A nanobody against the regulatory protein munI

The surface that this nanobody covers on the bacterial regulatory protein munI is made of short stretches of helix and the loops beside them. It combines phenylalanine rings and glycines with charged side chains, several of them acidic. All structures and outcomes here are model predictions, and none has been tested by experiment.

Target sequence: MNKQTDLILIGEQIRKIRKEKGFSQEGFANFIEMNRGYYGTVERGEANVTVLNLLKILKGLDTTPNELFPPTTYRAKKNIG

Starting binder sequence: QVQLVESGGGLVQAGGSLRLSCAASGFTISNHIMGWYRQAPGKQRELVAAISSNGSTYYADFVKGRFTISRGNAKNTVYLQMNSLSVEDTAVYYCATIGAIYTSGGIRQYWGQGTQVTVSS

The predicted pose of the binder on its target:
Amino acid sequence: MNKQTDLILIGEQIRKIRKEKGFSQEGFANFIEMNRGYYGTVERGEANVTVLNLLKILKGLDTTPNELFPPTTYRAKKNIG
Amino acid sequence: QVQLVESGGGLVQAGGSLRLSCAASGFTISNHIMGWYRQAPGKQRELVAAISSNGSTYYADFVKGRFTISRGNAKNTVYLQMNSLSVEDTAVYYCATIGAIYTSGGIRQYWGQGTQVTVSS
């Protein structure tokens, strides 16, 4: 699997959900008490986000891991190139 | 039966203040992220403010320090204190859950019916 591809997909889904809920990028980073620059790198797929930082993001979006992660099961491997 | 009921809207002159209330029933607001949205005629609905379960707050850039979101857990109510109002703040204001609430019928986001705020020049 391509590690960069998975991080990009996760970041894109985070951005999508944040926009759907109406948060600005910098305002959301402040809302969850995360460095604004670092948060931006997560949305762009440039950071290998830690589990703890992902949990902060999930809690701030009031959503679940299933909304962020690409499928990991055998029959759901479409996003692996 | 989840319900959100807004109140406190009305007509106010520019520079004035209003306090909006959103009474919740059917769930405990302190367990969820709550938000205020607004929609002016002909415009898209926009997030105004949010408050997390741990009390952290978000404000849209256009708020510019004029509004304060809070909650009264004993009354299961979310508030929006709106100061220094201008005509650009004229809109219907909606209380909503930011995320979905689990019910026997599924997972749903809930919205109030809205309260009109009108700011006269």

Numbering runs sequentially along each chain and follows no antibody scheme. At the start, binder L47, A50, Y58 and I98 surround target F23, while binder I33, S52, S56 and Y58 meet target F31. Binder Y37 and I98 hydrogen-bond to target K21, and binder G99 to target D62. Each round is compared with the reference, the best design so far.

Round 1 makes the replacements I98K and G99Y in CDR3. According to the prediction, they make the binder far worse at holding the target. In the reference, I98 rests against target K21 and F23, and the backbone of G99 bonds to target D62. The variant has no reliable pose. A charge in a hydrophobic contact or a ring in place of glycine could each be responsible.

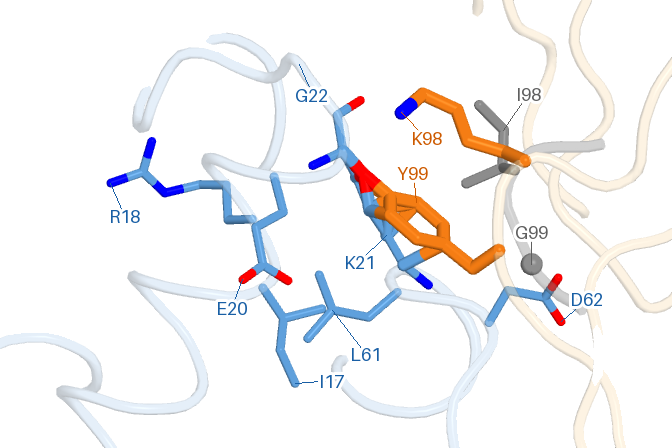
I98K and G99Y near target K21 and D62, with old side chains gray, new ones orange and target residues blue. The close-ups each come from a single predicted structure, whose polar contacts are dashed; only those that persist from model to model count as bonds in the text.

Round 2 combines S56N and Y58H in CDR2 with G99K. Following these replacements, the binder is predicted to bind much more weakly. S56 originally touches target F31, while Y58 lies across target F23, G27 and F31 and hydrogen-bonds to the backbone of S24. The smaller, more polar histidine may cover this patch poorly, but the variant cannot be placed with confidence.

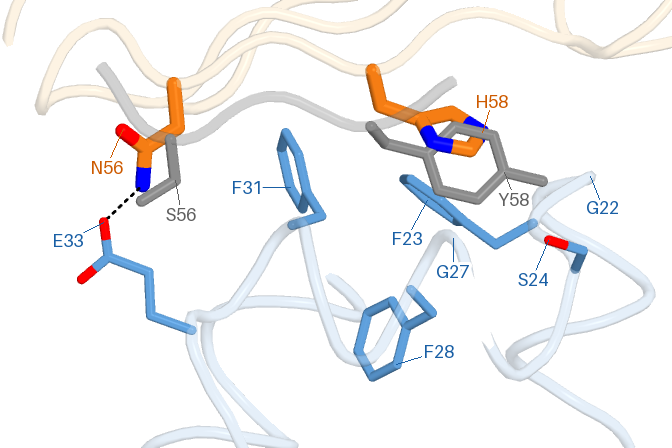
Y58H and S56N beside target F23, S24, F31 and E33.

Round 3 tests I33M in CDR1 with Y58N and I98F. All told, this variant is expected to bind far more weakly. I33 normally contacts target F31, G60 and D62, so all three replacements reshape side chains that meet the target's phenylalanines. Disrupted packing is plausible, although no dependable bound structure shows it.

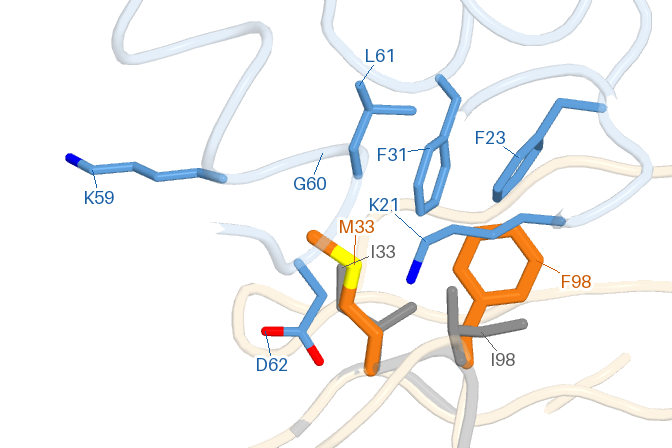
I98F and I33M laid onto the earlier pose, near target K21, F23, F31 and D62.

Round 4 pairs I33T with S56N, and predicted binding stays about where it is. T33 keeps target F31 and D62, loses G60 and gains a backbone hydrogen bond to D62. N56 stays against target F31, reaches E33, and hydrogen-bonds to both E33 and the F31 backbone. Polar gains may offset lost hydrophobic packing. The starting design remains the reference.

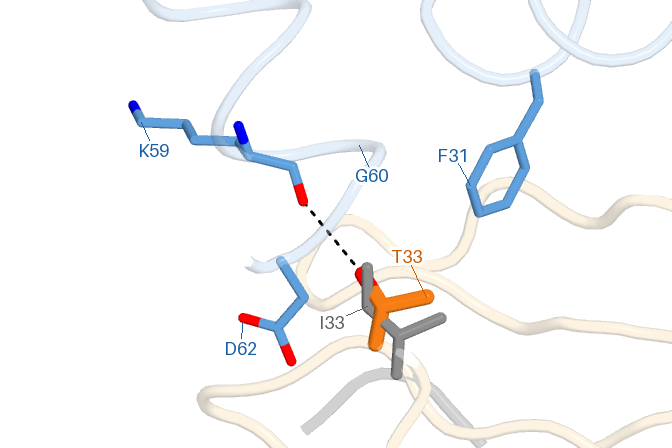
I33T among target F31, G60 and D62.

Round 5 tries Y58F with G99E; binding drops sharply, per the model, and no trustworthy pose emerges. Phenylalanine keeps the ring of Y58 but lacks the hydroxyl suited to bonding with the target S24 backbone. Glutamate brings a negative charge near target D62. Either could account for the loss.

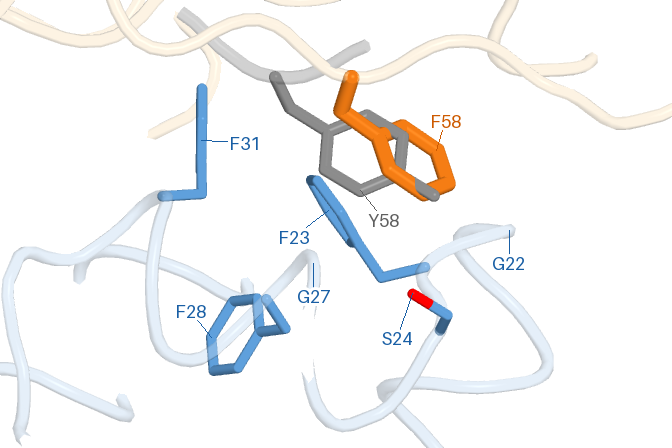
Y58F beside target F23, S24, G27 and F31.

Round 6 introduces Y58W and I98E, which the prediction says leave the binder much worse at holding the target. Both original residues lean on target F23, and the new contacts cannot be established. Tryptophan may be too large for the tyrosine's place, and glutamate is costly to bury against a nonpolar ring.

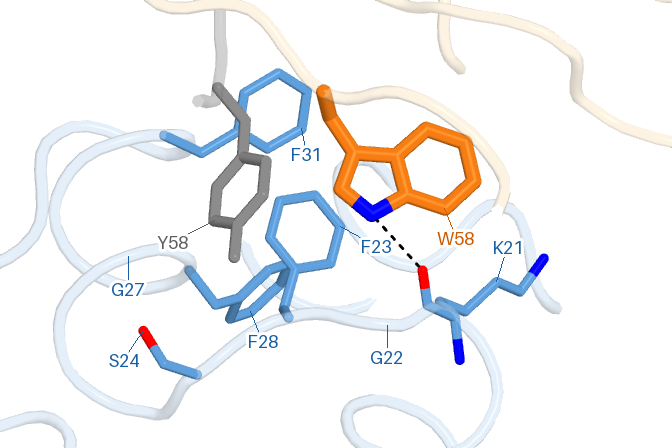
Y58W with target F23, S24, G27 and F31.

Round 7 brings A50G, Y58F and Y102A, after which modelled binding is far weaker. In CDR2, glycine removes the methyl group that A50 sets against target F23, and position 58 again loses its hydroxyl. Y102 in CDR3 only grazes target T64, so it seems the least likely cause, though the variant has no settled pose to confirm this.

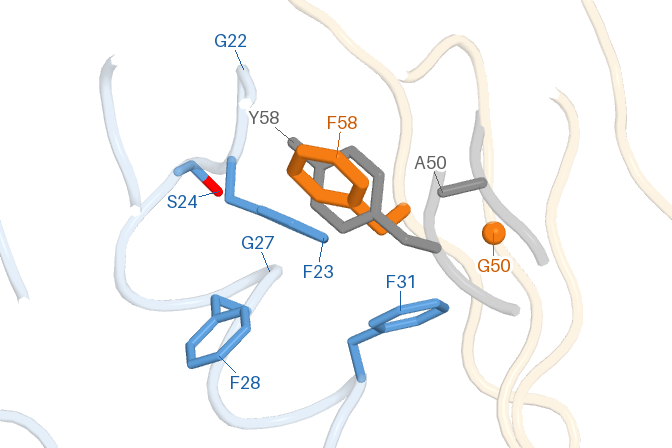
Y58F and A50G around target F23, S24 and F31.

Round 8 tests S56F alone. The variant is predicted to bind far more weakly. Serine fits against target F31, whereas phenylalanine leaves the binder without a credible placement. The likely reading is that a bulky, rigid ring does not fit here, even with an aromatic neighbour on the target.

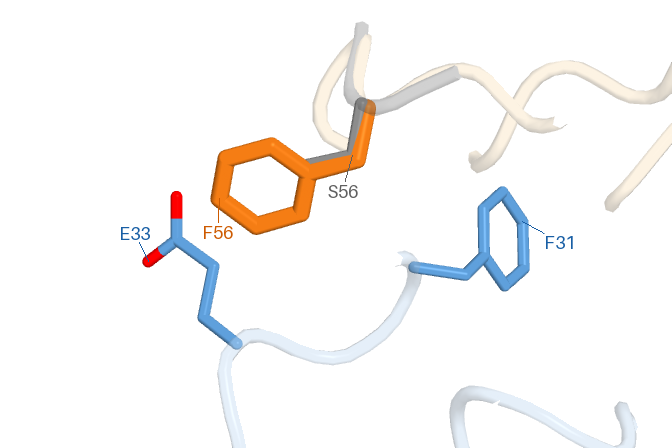
S56F next to target F31 and E33.

Round 9 makes Y58R, G99L and Y102K, and computed binding goes down steeply. Arginine puts a charge where tyrosine covers target F23 and F31, leucine adds bulk where the binder backbone approaches target D62, and lysine replaces a faint contact with target T64. The resulting pose is too uncertain to separate these effects.

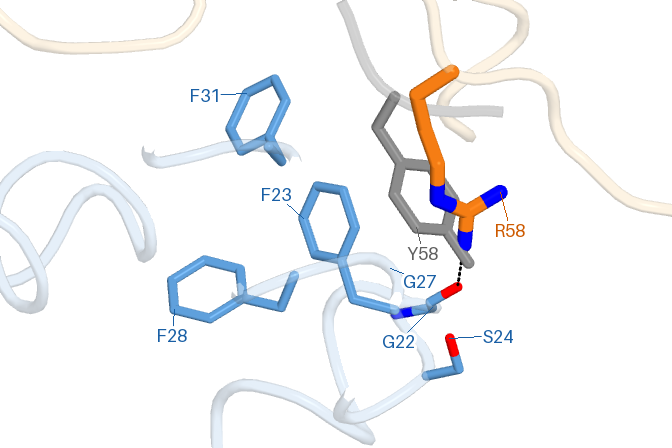
Y58R near target F23, G27 and F31.

Round 10 tries I29F in CDR1 and A100K in CDR3; binding rises, per the model. A100 has no stable target contact, but K100 forms a salt bridge with target E67. Binder I33 also gains a backbone hydrogen bond to target D62. Position 29 makes no lasting contact before or after, so the charge pair is the likelier explanation, although it is not tested alone. Both replacements enter the reference.

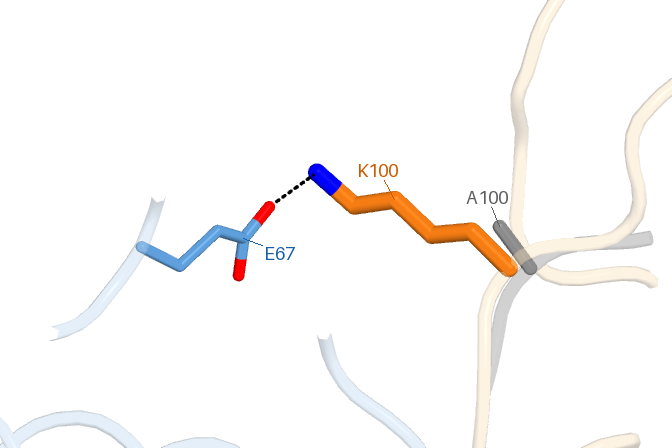
A100K and target E67.

Round 11 places S52F and S56F in CDR2. According to the prediction, the binder becomes far worse at holding the target. Both serines sit against target F31, and with rings in their place no convincing complex forms. Crowding would fit round 8, but S56F is so damaging alone that little can be concluded about S52F.

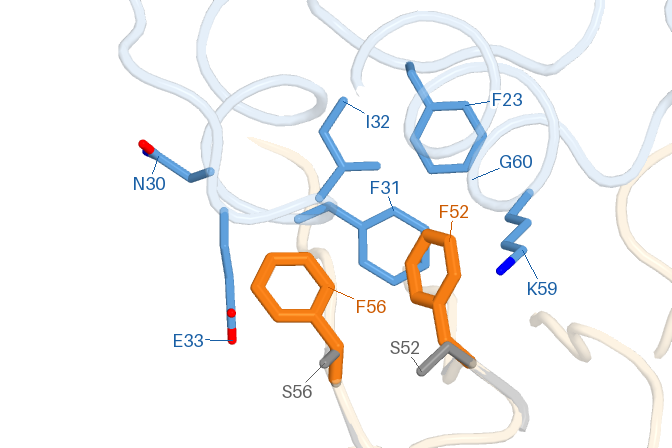
S52F and S56F laid onto the earlier pose, near target F31 and E33.

Round 12 makes H32R in CDR1. Following this replacement, the binder is expected to bind more strongly. Histidine only brushes target D62, whereas arginine forms a salt bridge with it. Its longer reach and dependable positive charge appear to suit this aspartate. R32 joins the reference.

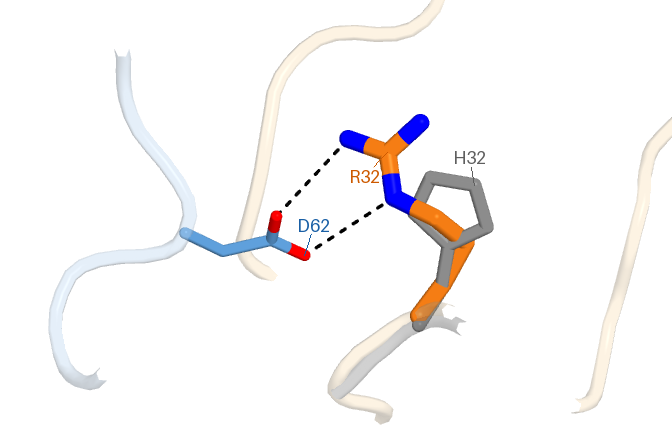
H32R and target D62.

Round 13 tests R32N, and all told the variant binds more weakly in the model. The salt bridge with target D62 gives way to a marginal contact. Asparagine is short and neutral, which supports the inference that position 32 needs charge and reach more than polarity alone. R32 stays.

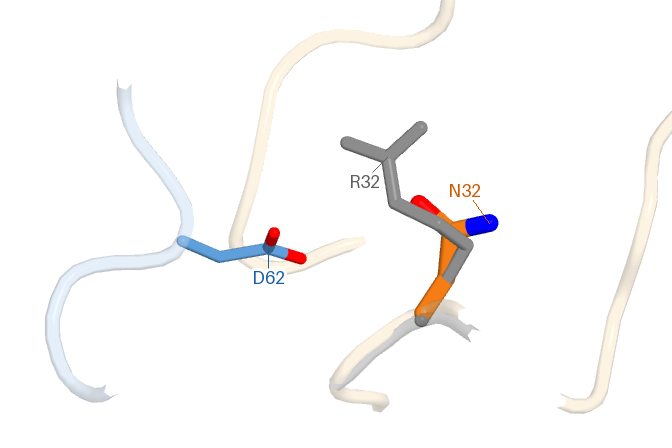
R32N and target D62.

Round 14 combines Y58D, G99E and I107N, and predicted binding goes far down. Aspartate removes the ring that covers target F23 and F31. Glutamate replaces a glycine that now lightly touches target K21, L61 and D62, and may be repelled by D62. I107 in CDR3 has no steady contact to lose. With no reliable pose, these explanations remain tentative.

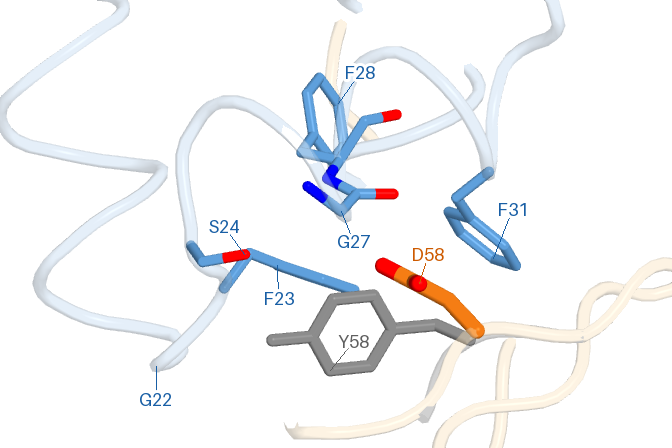
Y58D laid onto the earlier pose, beside target F23, S24 and F31.

Round 15 tries T57A, I98L and K100P; binding drops, per the model. Position 57 in CDR2 skims target F31 either way, and L98 keeps the isoleucine's contacts while adding target D62. Proline gives up the packing and salt bridge with target E67. Binder G99 gains a backbone bond to target D62 as binder I33 loses its own. The missing charge pair is a reasonable suspect, but it is not isolated.

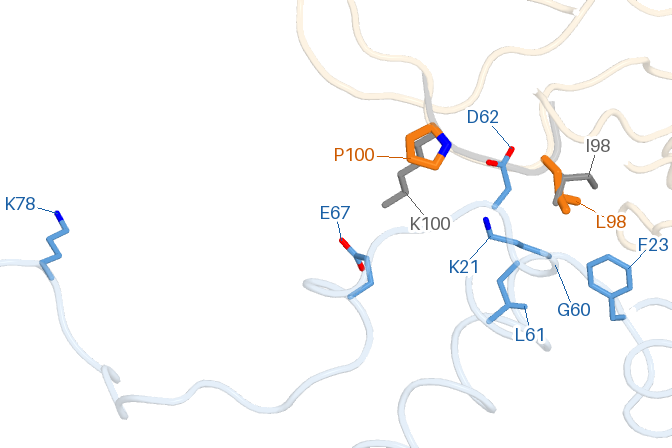
I98L and K100P near target K21, F23, D62 and E67.

Round 16 introduces I33V, S56N and G105S, which are predicted to make the binder better at holding the target. V33 lets go of target G60 but retains F31, D62 and the backbone bond to D62. N56 adds contact with target E33 and a hydrogen bond to the F31 backbone. Position 105 in CDR3 has no regular contact in either form. Valine may preserve hydrophobic packing that threonine weakens in round 4, though the designs also differ elsewhere. All three replacements are carried forward.

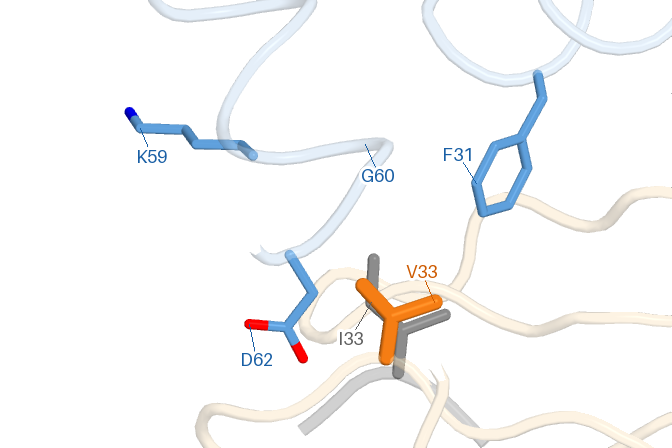
I33V among target F31, G60 and D62.

Round 17 pairs V33I with I98L, after which the binder is expected to bind more weakly. I33 regains target G60, and L98 keeps the packing on target K21 and F23 and the backbone bond to K21. The contacts do not explain the decline, and the reference is unchanged.

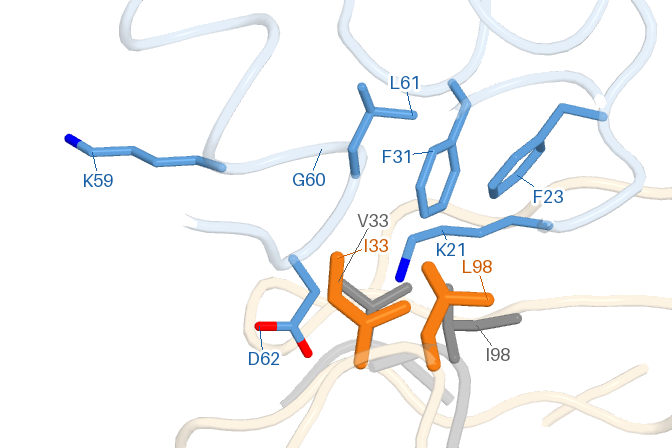
I98L and V33I near target K21, F23, F31 and G60.

Round 18 tests V33F alone, and the variant binds far more weakly in the prediction. The ring keeps the valine's contacts and adds target K59 and G60, while binder I98 and G99 gain contacts with target D62. However, binder N56 loses its bond to the target F31 backbone, and I98 stops packing against target K21. The larger side chain seems to shift its neighbours, so touching more of the target need not mean a better fit.

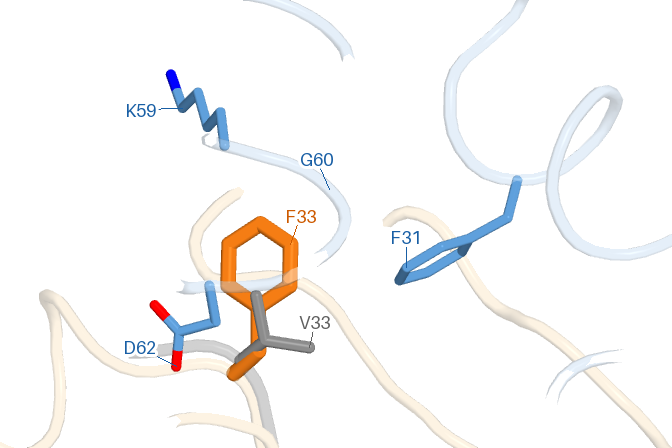
V33F with target F31, K59, G60 and D62.

Round 19 makes V33T and K100P, and modelled binding goes down. Threonine keeps the valine's contacts, although it sets a polar group near target F31. Proline loses the salt bridge to target E67 and only grazes K21, D62 and T63. The parallel with round 15 points toward the lost lysine without proving it. Neither replacement is kept.

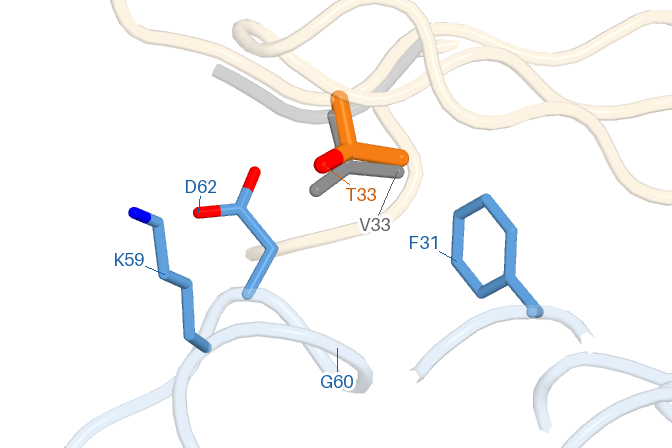
V33T among target F31, G60 and D62.

The best design overall comes from round 16 and carries I29F, H32R, I33V, S56N, A100K and G105S. It is predicted to bind far better than the start, and its interface is modelled with confidence.

Final binder sequence: QVQLVESGGGLVQAGGSLRLSCAASGFTFSNRVMGWYRQAPGKQRELVAAISSNGNTYYADFVKGRFTISRGNAKNTVYLQMNSLSVEDTAVYYCATIGKIYTSSGIRQYWGQGTQVTVSS

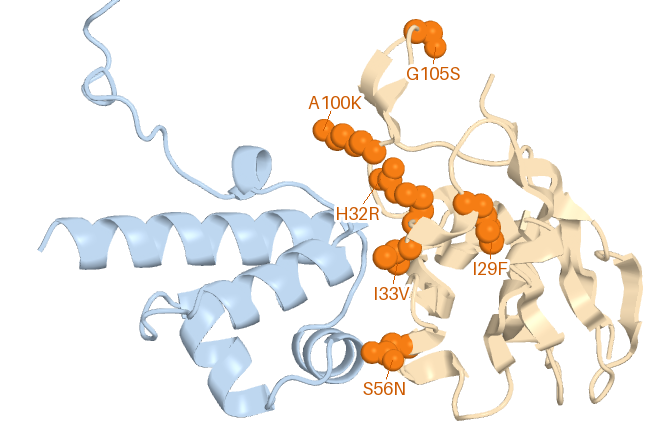
The whole final complex, with the target pale blue, the binder pale orange and side chains that differ from the start as orange spheres.

The predictions favor a binder that fits closely around target F23 and F31. Binder Y58 spans both rings and bonds to the target S24 backbone, supported by hydrophobic L47 and I98 and small A50 and S52, while Y37 and I98 hold target K21. Every variant that replaces Y58, I98 or G99 fares worse, though always alongside other replacements, so tyrosine, isoleucine and glycine are the prudent choices there. Beside target F31, the favored combination is a compact hydrophobic valine at binder position 33 and a hydrogen-bonding asparagine at 56.

Around this core, the predictions favor long, positive side chains facing the target's acids: binder R32 for D62 and, less directly shown, binder K100 for E67. Binder F29 and S105 have no demonstrated role. The clearest things to avoid are phenylalanine at binder position 33 or 56 and a short neutral residue at 32, with weaker evidence against proline at 100 and against charges at 58, 98 and 99.